A leucine on one of the target's helices lies at the heart of this site, with the side chains of a nanobody gathered around it. The target is a bacterial transcriptional regulator of the Xre family.

Target sequence: MRTREIRQGQTMREDARSRIARHVRRLRVLRGLSQERLAELADLHRTYVGAVERGERNVSVATVERLATALGVDVSELLRPTQPTT

Starting nanobody: EVQLVESGGGLVQPGRSLTLSCAASGFTVRSYWMGWYRQAPGKQRELVAAIVNGRTFYADSVKGRFTISRDNAKNSIYLQMNSLRPEDTALYYCAKIRPAQWGNFSESNADYWGQGTQVTVSS

Co-folded model of the target and the binder:
């Protein structure tokens, strides 16, 4: 009987929560925004962006849309994979 | 095709009110930073108000007198202008804008403009 890894499927691709966390942080820094300022622009509680960027929040589609709008990008930009498959 | 169509301008006496409307097509206003700019003769276009999500921004010269709003069902934004003054006389433009830091809304932040609607405040 083979020992299975602790997470089945973990070798496929970065999950959506991690993609959102990384892209929100990247774009926020590019725009020169604090976490609290981005939360204000997205009409979210002042600590919410920090939790999203640490991967501690399972964000709704509506919240992703508000973050994308505040950052001036399409929702799809927050879900782009880390590396393209060549 | 992106289009922005302003309306509601006119000649009014000082102290009166006007409401400007901007109907957008080719994109969803809810998903973008939107704003009103104005241009007085011989001056550069300046931000009057901006809206993104549930947040609004105003130039100091219009704070407390002007209100920007959005109607997602009509894909439109509005500018309610109260207590109008002669110095508010300008051509008013609706714009689809890129994100900017606080207070840093130059003309170059706008991707698309409407044709403008004239507001003239005079006795």
């Amino acid at each position: 009987m083979r020992t299975r890894e602790i997470r089945q499927g973990q070798t496929m691709r970065e999950d959506a929560r991690s993609r959102i966390a990384r892209h929100v942080r990247r774009l926020r820094v590019l725009r020169g925004l604090s976490q609290e300022r981005l939360a204000e622009l997205a009409d979210l509680h002042r600590t919410y962006v920090g939790a999203v960027e640490r991967g501690e929040r399972n964000v709704s589609v509506a919240t992703v849309e508000r973050l994308a709008t505040a950052l001036g990008v399409d929702v799809s930009e927050l879900l782009r994979p880390t590396q393209p498959t060549t | 095709e992106v289009q922005l169509v302003e309306s509601g301008g006119g000649l009014v006496q000082p102290g009166r009110s006007l409401t400007l409307s901007c109907a957008a097509s080719g994109f969803t206003v809810r998903s973008y930073w939107m704003g009103w700019y104005r241009q007085a003769p011989g001056k550069q276009r300046e931000l009057v108000a901006a809206i993104v999500n549930g947040r609004t921004f105003y130039a100091d010269s219009v704070k407390g007198r002007f209100t920007i709003s959005r109607d997602n069902a009509k894909n439109s934004i509005y500018l309610q202008m109260n207590s109008l003054r002669p110095e508010d006389t300008a051509l008013y433009y609706c714009a689809k804008i890129r994100p900017a830091q606080w207070g840093n809304f130059s003309e170059s932040n706008a991707d698309y403009w409407g044709q403008g609607t004239q507001v003239t405040v005079s006795s």

Every structure and verdict here comes from computation, not from measured binding. Numbering runs sequentially along each chain rather than by an antibody scheme.

That leucine is the target's L41, and the binder's W33, R55 and F57 rest against it. Binder N53 hydrogen-bonds to the target backbone, binder R30 and R55 form salt bridges with target E65 and E40 respectively, and CDR3 reaches target R37 and G72.

Q: How does R55K+P99T compare with the starting design?

A: The pair is predicted to be tolerated, with no clear gain, so the start is kept. In CDR2, lysine gives up arginine's salt bridge to target E40 and its packing against L41, lying beside D43 instead. In CDR3, threonine trades proline's contact with target G72 for glancing ones.

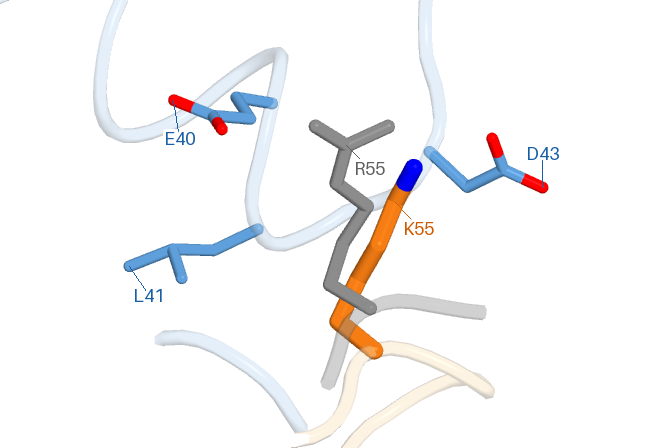
R55K near target E40, L41 and D43, with the old side chain gray, the new one orange and target residues blue. Throughout, dashed lines are the polar contacts of just the one model drawn; the text follows the consensus of the predictions, so the two can differ.

Q: What does N53L+F57H do in CDR2?

A: Computed binding goes down. N53 hydrogen-bonds to the backbone of target L41 and R66, which a leucine side chain cannot do, and F57 covers L41. The variant has no reliable modelled pose, and either mutation could be responsible.

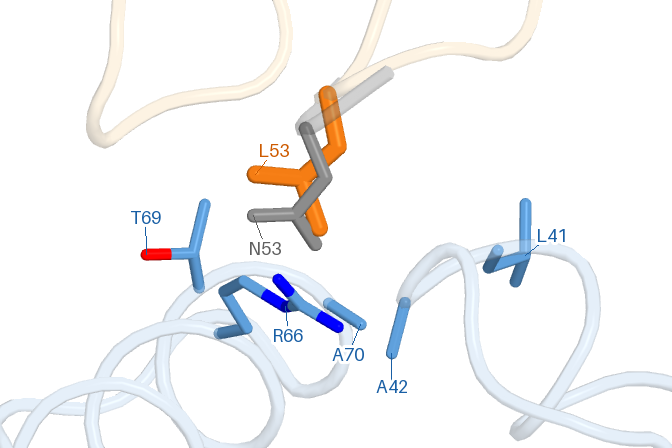
N53L among target L41, A42, R66, T69 and A70.

Q: What about N53T alone?

A: It is predicted to bind much worse, and its placement is uncertain. Besides bonding to the backbone, asparagine nestles against target A42, R66 and T69. Threonine is also polar, but its short, branched side chain probably cannot reach the same partners.

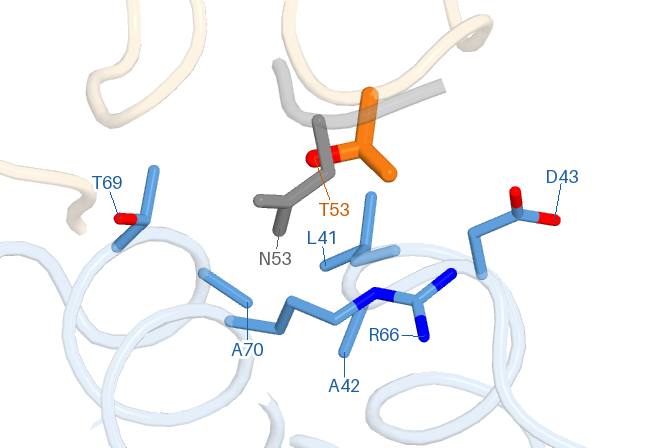
N53T with target L41, A42, D43, R66, T69 and A70.

Q: How does an aromatic ring fare there, in N53F?

A: This is computed to be strongly unfavorable, with no dependable pose. Phenylalanine offers more surface but lacks the amide, and its ring may crowd the space between target L41 and R66.

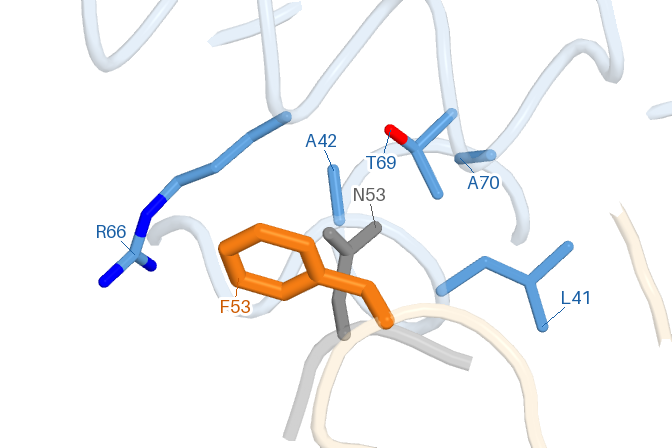
N53F beside target L41, A42, R66, T69 and A70.

Q: What follows from P99L in CDR3?

A: Computed binding goes up sharply, and this becomes the best design so far. Where proline lies against target G72, leucine leans on target R31 and hydrogen-bonds to it through its own backbone. Binder W102 also gains a backbone-to-backbone bond with target R31 and contact with target L33. A larger, less constrained hydrophobic residue seems to let the loop settle onto the target.

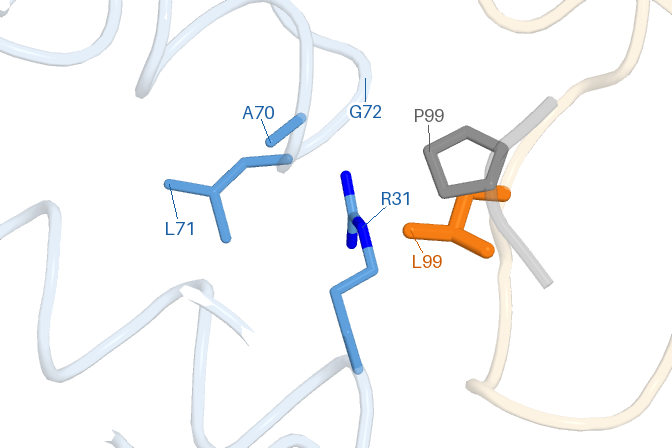
P99L with target R31, A70, L71 and G72.

Q: With L99 in place, what is the effect of Q101G?

A: The mutation is predicted to be very damaging. Q101, in CDR3, only grazes target L30, R31 and G32, and glycine makes no lasting contact. The main losses lie elsewhere: L99's backbone bond to target R31 and W102's packing against target R37. Glycine's flexibility may loosen the loop that positions both.

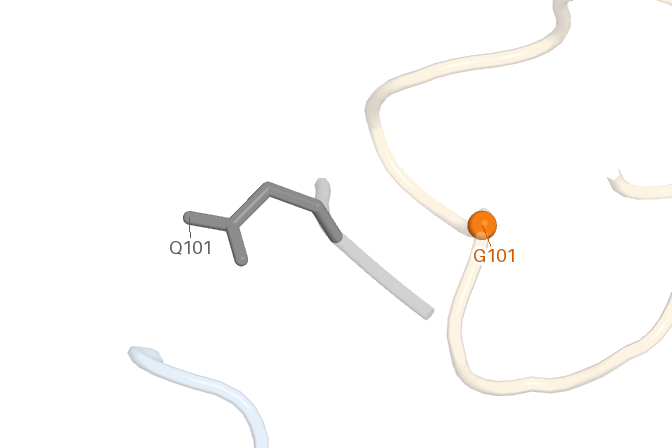
Q101G, with the old binder laid onto the new pose and no target residue near enough to draw.

Q: How does N53Y, a ring carrying a hydroxyl, compare?

A: The variant is predicted to bind far worse and cannot be placed with confidence. Tyrosine can form hydrogen bonds, but its hydroxyl probably sits too far out to replace asparagine's bonds to the backbone of target L41 and R66.

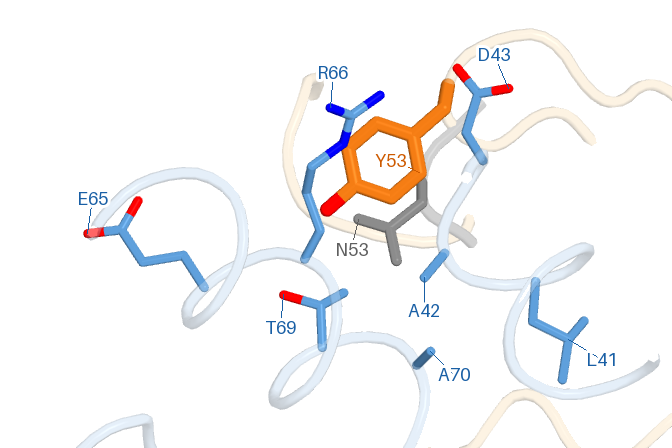
N53Y amid target residues including L41, D43, E65, R66 and T69.

Q: What happens with S31G in CDR1?

A: Computed binding drops steeply, leaving no trustworthy pose. The binder's S31 only brushes target T69, so its contacts do not explain the loss. Added backbone freedom in CDR1 is one possibility.

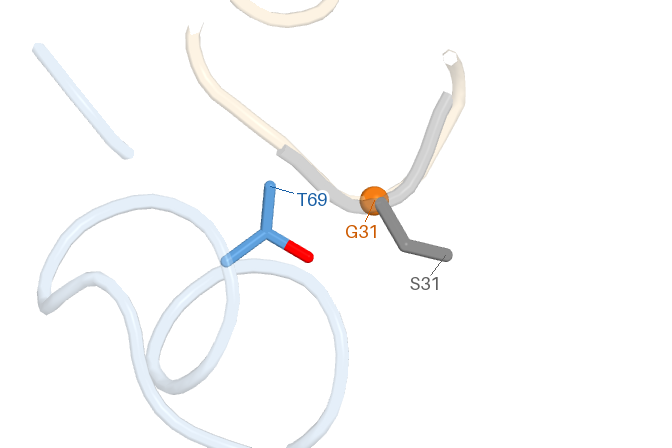
S31G near target T69, with the variant laid onto the earlier design's pose.

Q: And S31N+Y32H, in the same loop?

A: The pair is predicted to be advantageous and joins L99 in the best design so far. Both positions touch target T69 lightly before and after, and N31 now also skims target E65. Its amide may suit that acidic neighbor, but the contact changes are small and neither mutation can be credited alone.

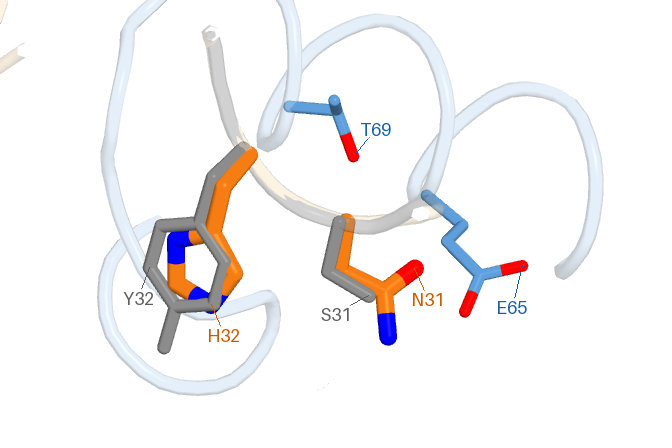
S31N+Y32H beside target E65 and T69.

Q: What comes of exchanging aromatics in CDR3, with W102F?

A: The exchange is computed to be highly unfavorable. Tryptophan spans target L33, R37 and L41 while its backbone bonds to that of target R31. The variant has no reliable pose, and the smaller ring plausibly cannot cover the whole patch.

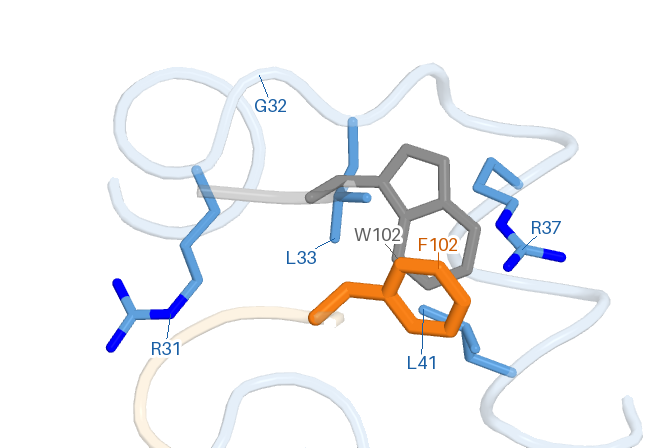
W102F with target R31, G32, L33, R37 and L41.

Q: How does H32R+N53L fare?

A: It is predicted to bind much worse, with its position on the target unresolved. Arginine replaces a histidine that only grazes target T69, while leucine removes the amide that bonds to the target backbone. The other variants at 53 make N53L the likelier cause, though H32R may contribute.

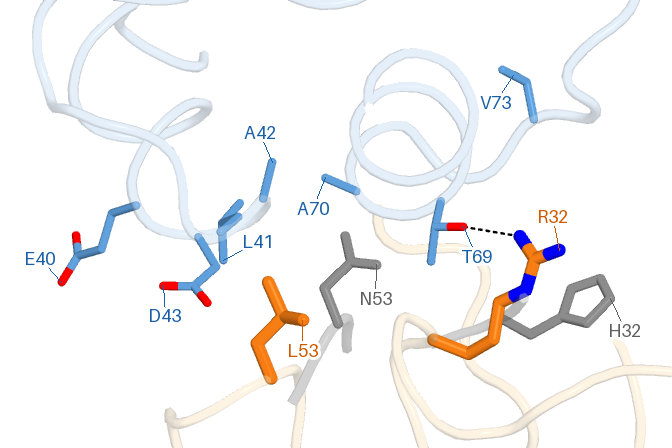
H32R+N53L among target residues including E40, L41, D43, T69 and A70.

Q: What is the result of N31F+L99D?

A: Together they are predicted to be severely damaging, and no convincing pose emerges. L99 lies against target R31 and L71, where aspartate would put a charge in place of hydrophobic packing. Phenylalanine meanwhile replaces a small polar residue near target E65 and T69. Their effects cannot be separated.

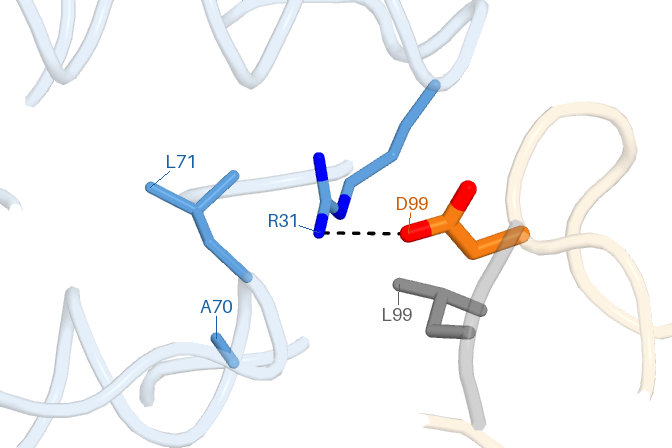
L99D with target R31, A70 and L71.

Q: What does a longer side chain do in A100M?

A: Computed binding is essentially unchanged, so alanine stays. Both residues make only passing contact with target L30 and R31, suggesting that this CDR3 position has room for methionine but little use for it.

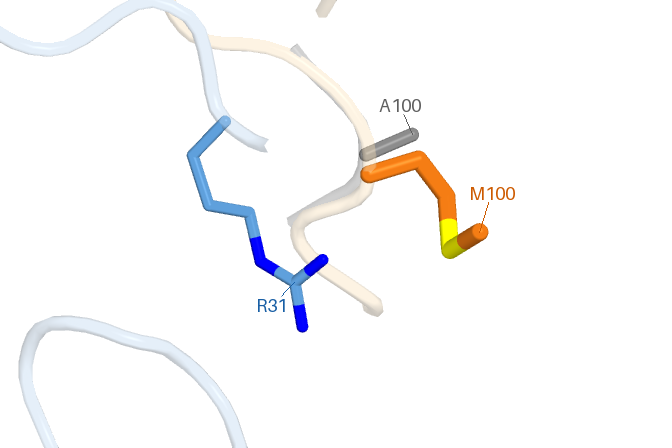
A100M beside target R31.

Q: How does L99T compare with the best design so far?

A: It is computed to be strongly unfavorable, and the pose becomes uncertain. Threonine is shorter and more polar than leucine, and probably cannot reproduce its packing against target R31 and L71. This fits the first variant, where threonine, alongside R55K, offers no gain over proline.

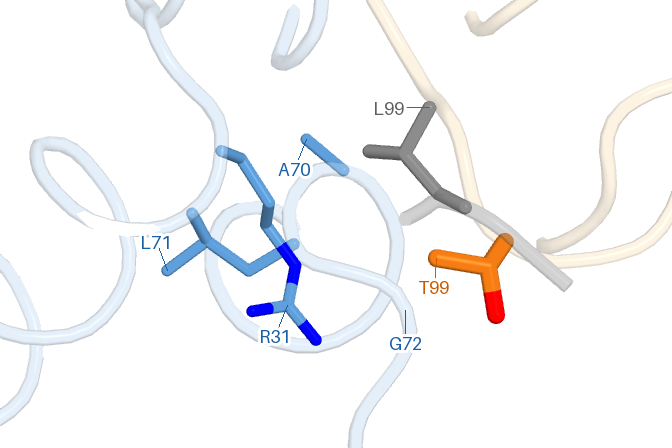
L99T with target R31, A70, L71 and G72.

Q: What happens when CDR2 and CDR3 change together, in N53E+W102M?

A: Computed binding falls a long way, with no dependable pose. Glutamate is longer than asparagine and lacks its hydrogen-bond donor, while methionine lacks the broad ring that covers target L33, R37 and L41. Both positions are sensitive to single mutations, so either change could account for the loss.

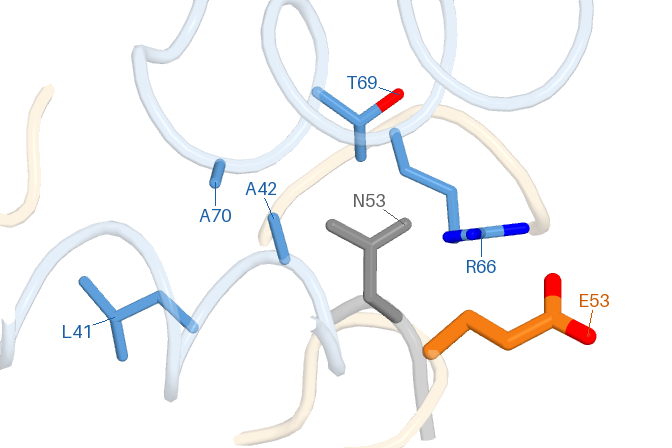
N53E near target L41, A42, R66, T69 and A70, with the variant laid onto the earlier design's pose.

Q: With N31 and H32 present, what does L99P do?

A: The return to proline is predicted to be very damaging. Position 99 loses its backbone bond to target R31 and its packing against R31 and L71, keeping no stable contact. Binder W33 gains a hydrogen bond to the backbone of target T69, apparently too little to compensate.

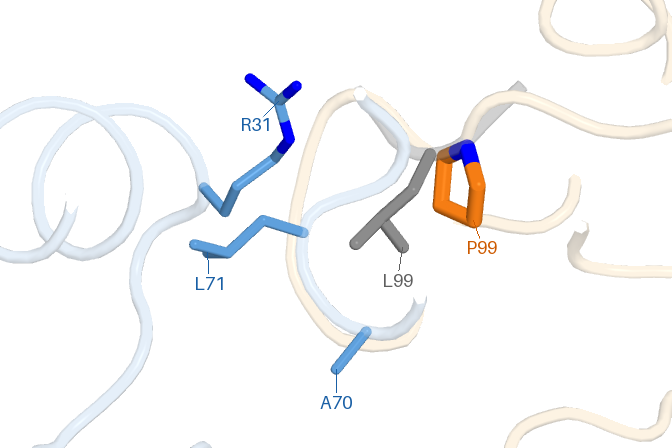
L99P with target R31, A70 and L71.

Q: Where does R55Q+L99I stand?

A: It is predicted to be tolerated, about level with the best design so far, and is not carried forward. Glutamine replaces arginine's salt bridges to target E40 and D43 with hydrogen bonds to D43 and the E40 backbone, and still rests on E40 and L41. Isoleucine keeps the backbone bond to target R31, though not leucine's packing. A positive charge at 55 therefore seems dispensable, at least in this pairing.

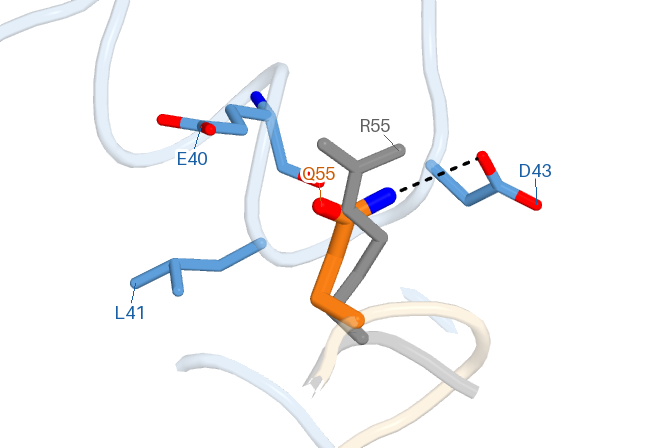
R55Q beside target E40, L41 and D43.

Q: What is the effect of G54S in CDR2?

A: The variant is predicted to bind better and becomes the best design so far. Glycine has no persistent contact, whereas serine hydrogen-bonds to target D43 through both side chain and backbone. A small hydroxyl is a natural partner for a carboxylate, and these bonds appear to outweigh the loss of N53's packing against target A42.

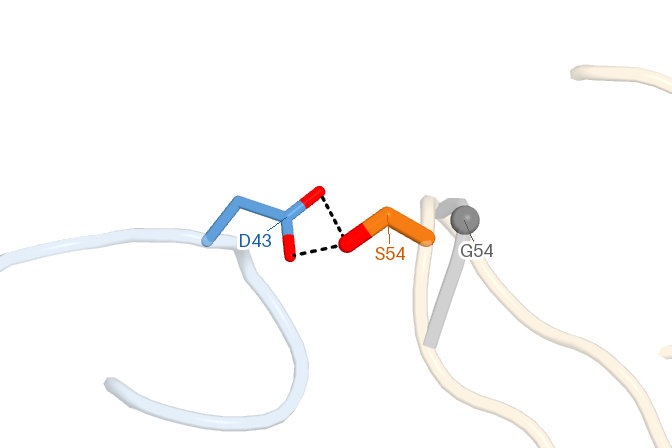
G54S beside target D43.

The best design overall carries S31N+Y32H+G54S+P99L. It is predicted to bind far better than the start, with a confidently modelled interface.

Final sequence: EVQLVESGGGLVQPGRSLTLSCAASGFTVRNHWMGWYRQAPGKQRELVAAIVNSRTFYADSVKGRFTISRDNAKNSIYLQMNSLRPEDTALYYCAKIRLAQWGNFSESNADYWGQGTQVTVSS

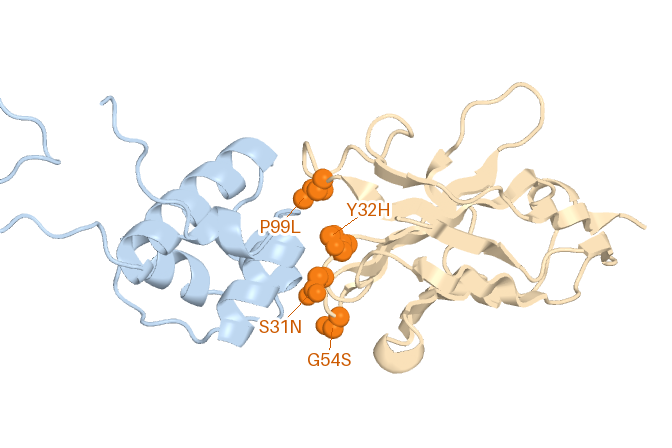
The whole final complex, with the target pale blue, the binder pale orange and side chains that differ from the start as orange spheres.

The predictions favor a binder that surrounds target L41 with large side chains and hydrogen-bonds to the nearby backbone. In CDR2, that means asparagine at 53, bonded to target L41 and R66, and serine at 54 for target D43. Binder V52 and F57 supply packing against target T69 and L41, though neither is tested alone. Position 55 appears more forgiving, accepting the long polar side chains of lysine and glutamine in paired variants.

In CDR3, the predictions favor tryptophan at 102, across target L33, R37 and L41, and a sizeable aliphatic residue at 99, beside target R31 and L71. Leucine serves there, and isoleucine is tolerated alongside R55Q. In CDR1, the favored design meets target E65 with R30 and N31, and uses W33 to cover target L41 and bond to the backbone of A70.

The changes to avoid, by these predictions, are replacing N53, shrinking W102, putting proline or a short polar residue at 99, and introducing glycine at binder positions 31 or 101, where even a residue with little target contact may help hold its loop in shape.